A binder for the small ribosomal subunit protein uS8 faced a problem of mixed chemistry. The site combined aromatic and aliphatic side chains, which tend to favor burial, with charged groups and exposed backbone, which need polar partners once water is displaced. These groups were spread over helix, strand and loop, and a nanobody had to accommodate them all at once.

The target sequence was: MNSTGIMVRMNVLADALKSINNAEKRGKRQVLIRPCSKVIVRFLTVMMKHGYIGEFEIIDDHRAGKIVVNLTGRLNKCGVISPRFDLQLKDLEKWQNNLLPSRQFGFIVLTTSAGIMDHEEARRKHTGGKILGFFF

The starting nanobody sequence was: QVQLQESGGGLVQPGGSLRLSCAASGSFRSINIMGWYRQAPGKQREQVATIGVGGSTEYADSVKGRFTISRDNAKNTVYLQMNSLKPEDTAVYYCNAQYMTRDGDYLESWGQGTQVTVSS

This is the structural model for those sequences.
């Protein structure tokens, strides 16, 4: 319960990214994520593609699943944007300026009709979507 | 850290209007999202309206067409114009901000809430 006495809604992606942030800050080489979800896996895949995390392994525990993520020390921050605002390509630069440390570092992650992807892929495919989060 | 100061709540008759304000102050690199949430007795807190970078807005279905969120970036202030108020809108309304610190942390702040009561 926060300082205002209000219960915060659970967001499994936000919790997962917070755990990763905390583990990176503490210099850990791995972090365990519970539960596993398709959105979490796809977000992690984008981060791994760009080398911000290492490989991860999905573990079937006959419940909601777990993910073991190898950490490289290259990730400074990741986070979720809630709610998922519609993001047209014309507005992308504004979001980059507000969320990312510079034009050349970091990624915005979108959910689109073609799947979860980073903003560079979205630009190449000429597709907008809803903003999901960021990492840098 | 960002601090939020709400104002504008009160008692109003059905069909009436109120305007809520919330001013943000403190240290930050950017305030990316501001918004309003509400909680009625015995219910979970719900999103009412949010406004993001570039003026993008999201509204709960129950308030579309009646409520309008706006933001004055120069004053770091968000407003909620509430028209055609119904008894179902009775709740404590909370201001929320999501912001980037100068150290690169992405944090959330909440106001203390302002009561809106709609009754005849």
């Amino acid at each position: 319960m926060n300082s205002t006495g209000i219960m915060v809604r659970m967001n499994v992606l936000a919790d997962a990214l917070k755990s990763i942030n905390n583990a990176e800050k503490r210099g850990k080489r791995q972090v365990l994520i519970r539960p596993c979800s398709k959105v979490i896996v796809r977000f992690l895949t984008v981060m791994m593609k760009h080398g911000y995390i290492g490989e991860f392994e999905i573990i079937d525990d006959h419940r909601a699943g777990k993910i073991v993520v190898n950490l490289t020390g290259r990730l400074n921050k990741c986070g979720v944007i809630s709610p998922r605002f519609d993001l047209q390509l014309k507005d992308l630069e504004k979001w980059q300026n507000n969320l990312l440390p510079s034009r050349q570092f970091g990624f915005i992650v979108l959910t689109t009709s073609a799947g979860i992807m980073d903003h560079e892929e979205a630009r190449r495919k000429h597709t907008g979507g809803k903003i999901l989060g960021f990492f840098f | 850290q960002v601090q939020l100061q709400e104002s504008g709540g009160g008692l109003v008759q059905p069909g009436g209007s109120l305007r809520l304000s919330c001013a943000a102050s403190g240290s930050f690199r950017s305030i990316n999202i501001m918004g309003w949430y509400r909680q009625a007795p015995g219910k979970q807190r719900e999103q009412v309206a949010t406004i993001g970078v570039g003026g993008s807005t999201e509204y709960a279905d129950s308030v579309k067409g009646r409520f309008t969120i706006s933001r004055d970036n120069a004053k770091n202030t968000v407003y909620l114009q509430m028209n055609s108020l119904k008894p179902e809108d009775t709740a404590v309304y909370y201001c929320n901000a999501q912001y980037m610190t100068r150290d690169g942390d992405y944090l959330e702040s909440w106001g203390q809430g302002t009561q809106v009561t709609v009754s005849s």

All structures here were predicted, and every binding outcome was computed from them rather than measured. Residues are numbered sequentially along each chain, without an antibody numbering scheme.

In the starting model, the binder's CDR1 lay against target N98 and L99. CDR2 met the same helix at K94, W95 and N98, along with the target loop carrying P83 and F85, while CDR3 reached target K77, I81, S82, L99 and F134. This design served as the first lead, and each candidate was made from the current lead and compared with it.

With V53W installed in CDR2, the nanobody was predicted to be an inferior binder. Valine had rested against target K94, W95 and N98, whereas tryptophan kept only N98. Binder R29 and S30 lost their hydrogen bonds to the backbone of target N98, and binder S56 left target F85, although binder N32 gained contacts with the helix. The large indole probably fitted poorly where a compact side chain had sat, and valine was retained.

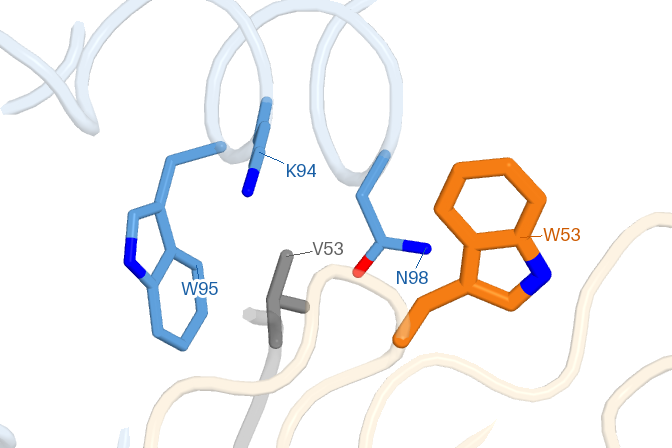
V53W is shown beside target K94, W95 and N98, with the old side chain in gray, the new one in orange and target residues in blue. Dashes in these pictures mark polar contacts in a single prediction; the text counts only contacts that most of the models share.

The S56G variant brought neither gain nor loss in predicted binding. This CDR2 serine had lain against target F85, and glycine, having no side chain, hardly reached the ring. That contact apparently contributed little, and the lead was unchanged.

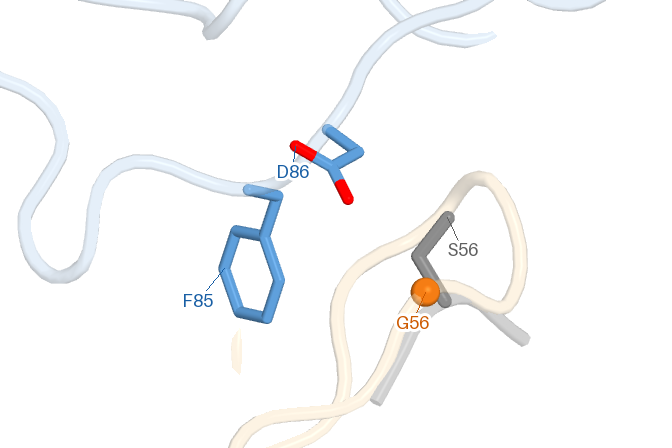
S56G is shown with target F85 and D86.

Versus the current lead, the G104D variant was predicted to be the stronger binder. The CDR3 glycine had only grazed target K77 and F136, but aspartate settled against F136. Binder M100 also reached F136, binder D105 added a salt bridge to target K25, and binder N32 met target L99, while binder R29 lost its hydrogen bond to the backbone of target N98. Aspartate formed no salt bridge of its own, so the benefit may have come from added packing and from restraining a flexible loop. G104D was carried forward.

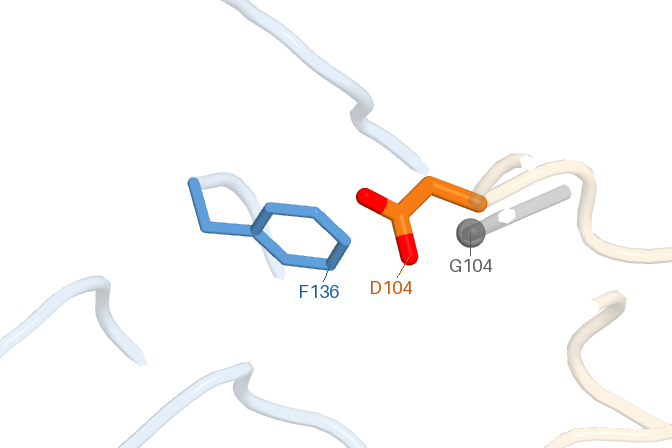
G104D is shown with target F136.

D105I, set against the current lead, was computed to bind far more weakly. This CDR3 aspartate had paired with target K25 and K77, whereas isoleucine found no lasting contact, and binder M100 lost its hold on target F136. A hydrocarbon side chain cannot balance the charge of a lysine, which probably accounted for much of the loss. The edit was discarded.

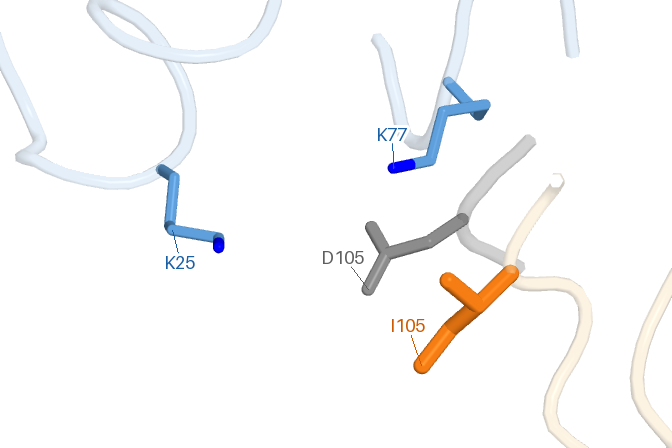
D105I is shown with target K25 and K77.

In terms of predicted binding, S56W and D105N together made the nanobody far inferior to the current lead. In CDR2, tryptophan merely brushed target F85 and D86, despite being much larger than the serine that had leaned on F85. In CDR3, asparagine hydrogen-bonded to target K25 and K77 and lay against K77, but a neutral amide could not preserve the salt bridges. Lost charge was a plausible cause, although its effect could not be separated from that of the tryptophan. Neither edit was kept.

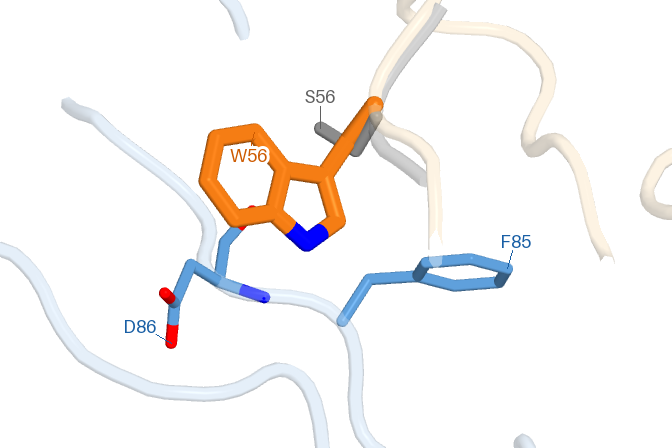
S56W is shown with target F85 and D86.

The candidate carrying G52T and V53I in CDR2 was expected to bind much less strongly. Threonine pressed against target F85 and W95, which glycine had scarcely reached, but isoleucine lost the valine's contacts with target K94 and W95 and kept only N98. In CDR1, S30 no longer packed against target N98, nor N32 against target L99. The added bulk may have displaced the binder from the helix, though neither edit could be blamed alone. Both were set aside.

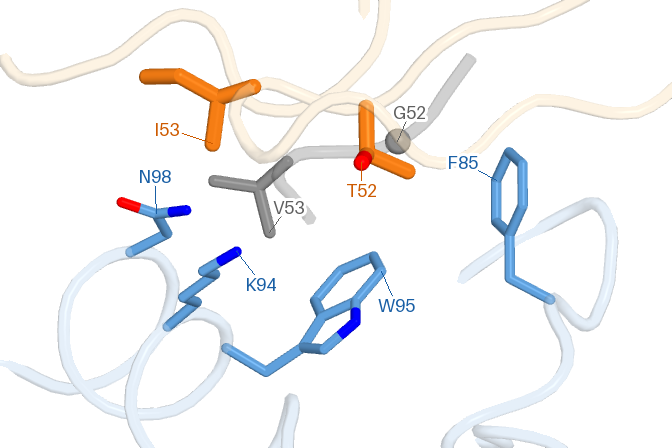
G52T and V53I are shown with target F85, K94, W95 and N98.

With D105Y installed, the nanobody was modelled as an inferior binder. Tyrosine lay against target K77, but the salt bridges to K25 and K77 were gone. That remaining contact may explain why the penalty was smaller than with isoleucine, yet an aromatic ring appeared to be no substitute for a carboxylate beside these lysines. Aspartate stayed.

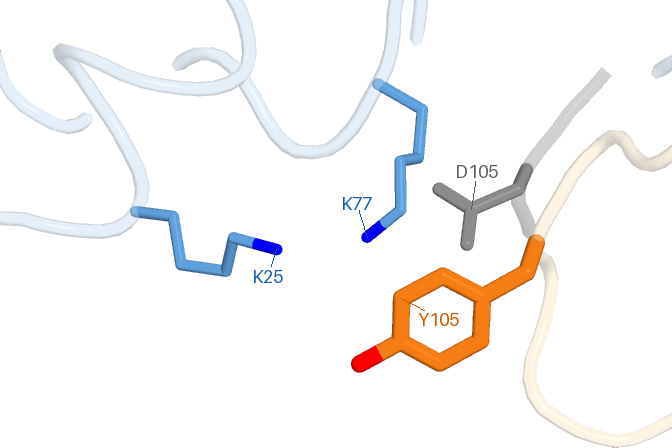
D105Y is shown with target K25 and K77.

The variant combining S30A and E58Q showed no clear gain or loss in computed binding. In CDR1, alanine still touched target N98 but lacked the serine's hydrogen bond to its backbone. In CDR2, glutamine removed a negative charge close to target D86 and kept contact with P83 while losing F85. Elsewhere, binder R29 gained a hydrogen bond to the backbone of target L100, and binder D105 lost its salt bridge to target K25. These changes may have offset one another, and the current lead stood.

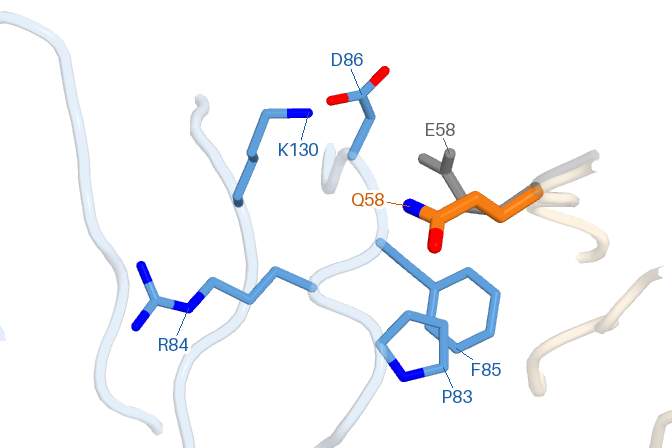
E58Q is shown with target P83, R84, F85, D86 and K130.

Versus the current lead, the V53R variant was predicted to be by far the weaker binder. Valine had fitted against target K94, W95 and N98, but the arginine variant could not be placed reliably on the target, leaving no new contacts to interpret. A long cation beside K94 might suffer both crowding and repulsion, and crowding would agree with the tryptophan and isoleucine candidates. The edit was dropped.

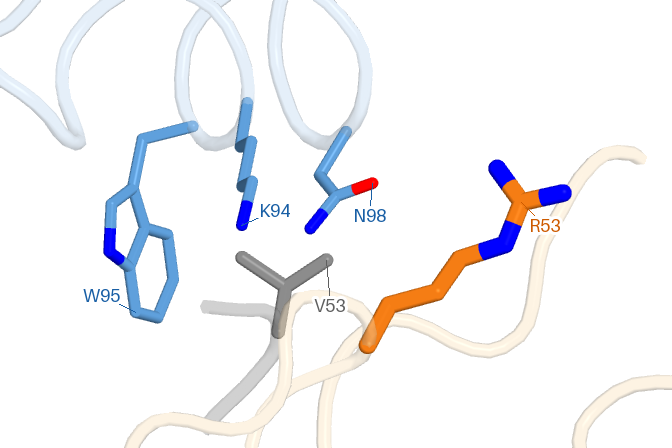
V53R is shown with target K94, W95 and N98.

N32R with Y106P, compared with the current lead, gave far weaker predicted binding. In the lead, N32 of CDR1 had touched target N98 and L99, and Y106 of CDR3 had covered the hydrophobic patch of target I81, L99 and F134. No trustworthy arrangement of the new complex emerged. Proline removes the aromatic ring and restricts the backbone, while arginine adds length and charge, so either could have been responsible. Neither was adopted.

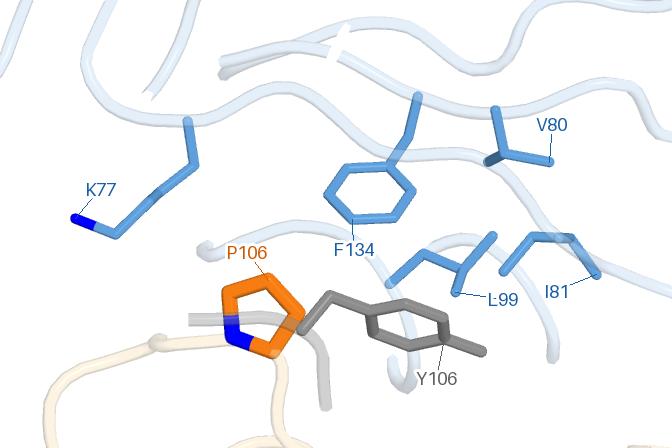
Y106P is shown with target K77, V80, I81, L99 and F134.

In terms of binding the target, N32L and T101D were predicted to make the nanobody superior to the current lead. Leucine kept the contacts with target N98 and L99 and added W95, a natural neighbor for a nonpolar side chain. Binder R29 gained hydrogen bonds to the backbone of target N98 and L100, and binder E58 no longer sat close to the like charge of target D86. Position 101 in CDR3 made no stable contact before or after. The contacts thus pointed toward leucine, but an indirect contribution from aspartate could not be excluded. Both edits entered the lead.

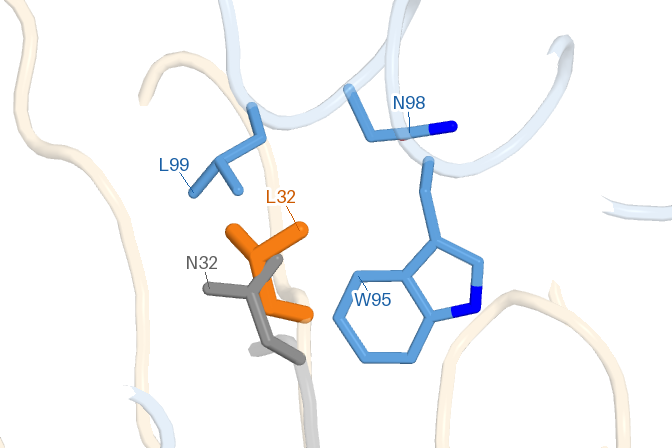
N32L is shown with target W95, N98 and L99.

The D103Q variant was expected to bind about as strongly as the current lead. Aspartate and glutamine alike only skimmed target K77. Unlike binder D105, this CDR3 residue formed no salt bridge, which probably made its charge dispensable. The edit was not carried forward.

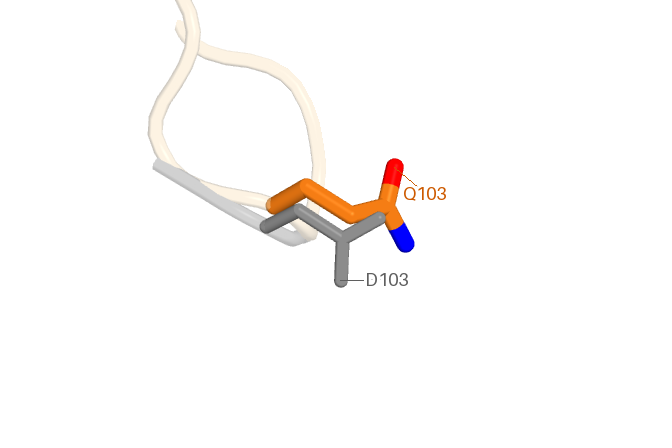
D103Q is shown with no target residue near enough to be drawn.

With L32I and I33Y installed in CDR1, the nanobody was predicted to be a greatly inferior binder. Isoleucine at 32 met the same target residues as leucine, namely W95, N98 and L99. Tyrosine at 33 kept target F85, added S82 and P83, and hydrogen-bonded to the S82 backbone. The contacts did not explain the loss, and this candidate alone could not assign it to either edit. Both were rejected.

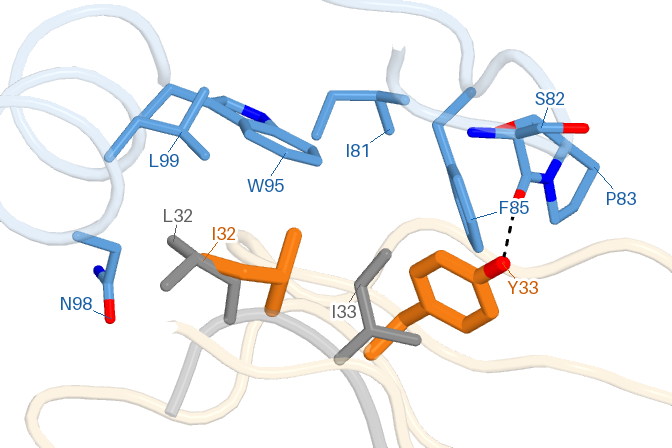
L32I and I33Y are shown with target I81, S82, P83, F85, W95, N98 and L99.

The Q98N variant, edited in the binder's CDR3, was one to keep, with better predicted binding. Glutamine had hydrogen-bonded to the backbone of target S82, whereas the shorter asparagine made only glancing contact with S82 and P83. Binder I33 now reached target P83 and W95, and binder S56 exchanged a hydrogen bond to the backbone of target D86 for one to target D91. Binder R29 lost its bond to the backbone of target L100. Shortening the side chain may have let neighboring residues settle more closely, repaying the lost hydrogen bonds. This candidate became the current lead.

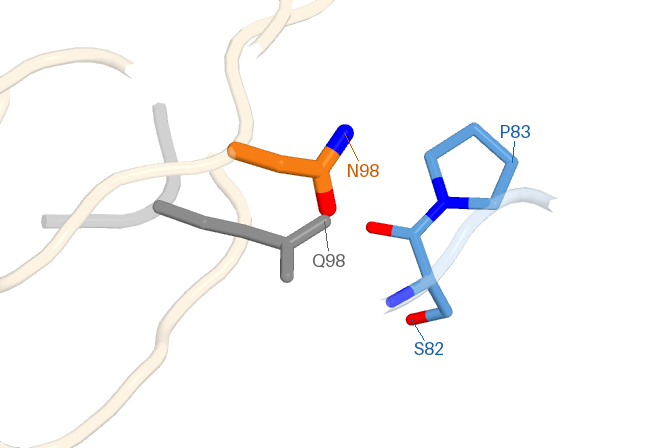
The binder edit Q98N is shown with target S82 and P83.

Versus the current lead, the variant with I33Y alone was computed to be much the weaker binder. Tyrosine again hydrogen-bonded to the backbone of target S82 and lay against S82, P83 and F85, but it gave up the isoleucine's contact with W95. Binder L32 also lost target W95, and the hydrogen bonds from binder S56 to target D91 and from binder E58 to the target D86 backbone disappeared. New contacts from binder R29 to target L100 and from binder T50 to target F85 did not compensate. The ring was probably too large for this position, which could also account for the earlier result with L32I. Isoleucine was retained.

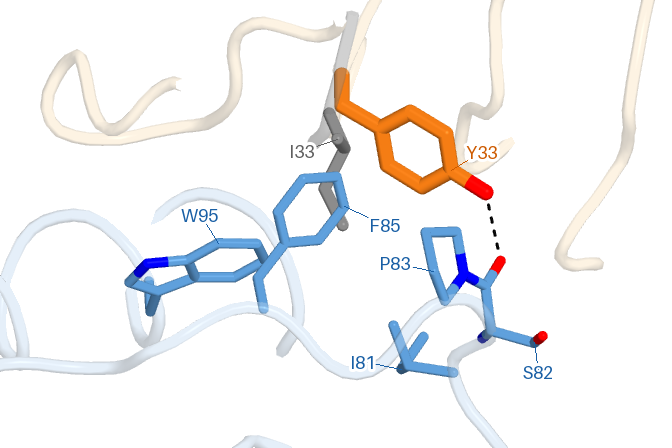
I33Y is shown with target I81, S82, P83, F85 and W95.

The best design overall carried N32L, Q98N, T101D and G104D. It was predicted to bind far better than the starting nanobody, and its interface was modelled with confidence.

Its sequence was: QVQLQESGGGLVQPGGSLRLSCAASGSFRSILIMGWYRQAPGKQREQVATIGVGGSTEYADSVKGRFTISRDNAKNTVYLQMNSLKPEDTAVYYCNANYMDRDDDYLESWGQGTQVTVSS

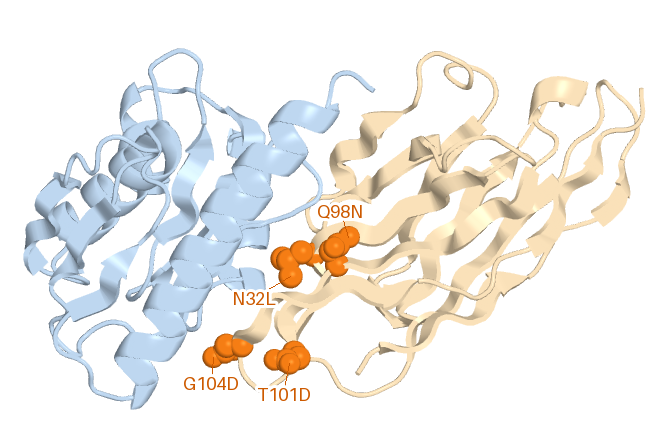
The whole final complex is shown with the target in pale blue, the binder in pale orange and the side chains that differ from the start as orange spheres.

Taken together, the predictions favored modestly sized aliphatic side chains against the target's helix and adjoining loop. Binder L32 met target W95, N98 and L99, binder I33 spanned target P83, F85 and W95, and binder V53 fitted against target K94, W95 and N98. Around this core, binder R29 and S30 hydrogen-bonded to the helix backbone, and binder S56 and E58 to target D91 and the D86 backbone. Positions 30, 56 and 58 had tolerated small changes in earlier leads.

In CDR3, the favored design covered the hydrophobic surface around target F134 with M100 and Y106, placed aspartate rather than glycine at 104 against target F136, and used the shorter amide at binder position 98. The predictions also favored a carboxylate at binder position 105 to pair with target K77, whereas the charge at 103 was optional. They argued against uncharged replacements at 105, extra bulk at 33 or around 53, and the combination of arginine at 32 with proline at 106. On this surface, an added contact or hydrogen bond appeared to be worth less than a close fit among the residues already in place.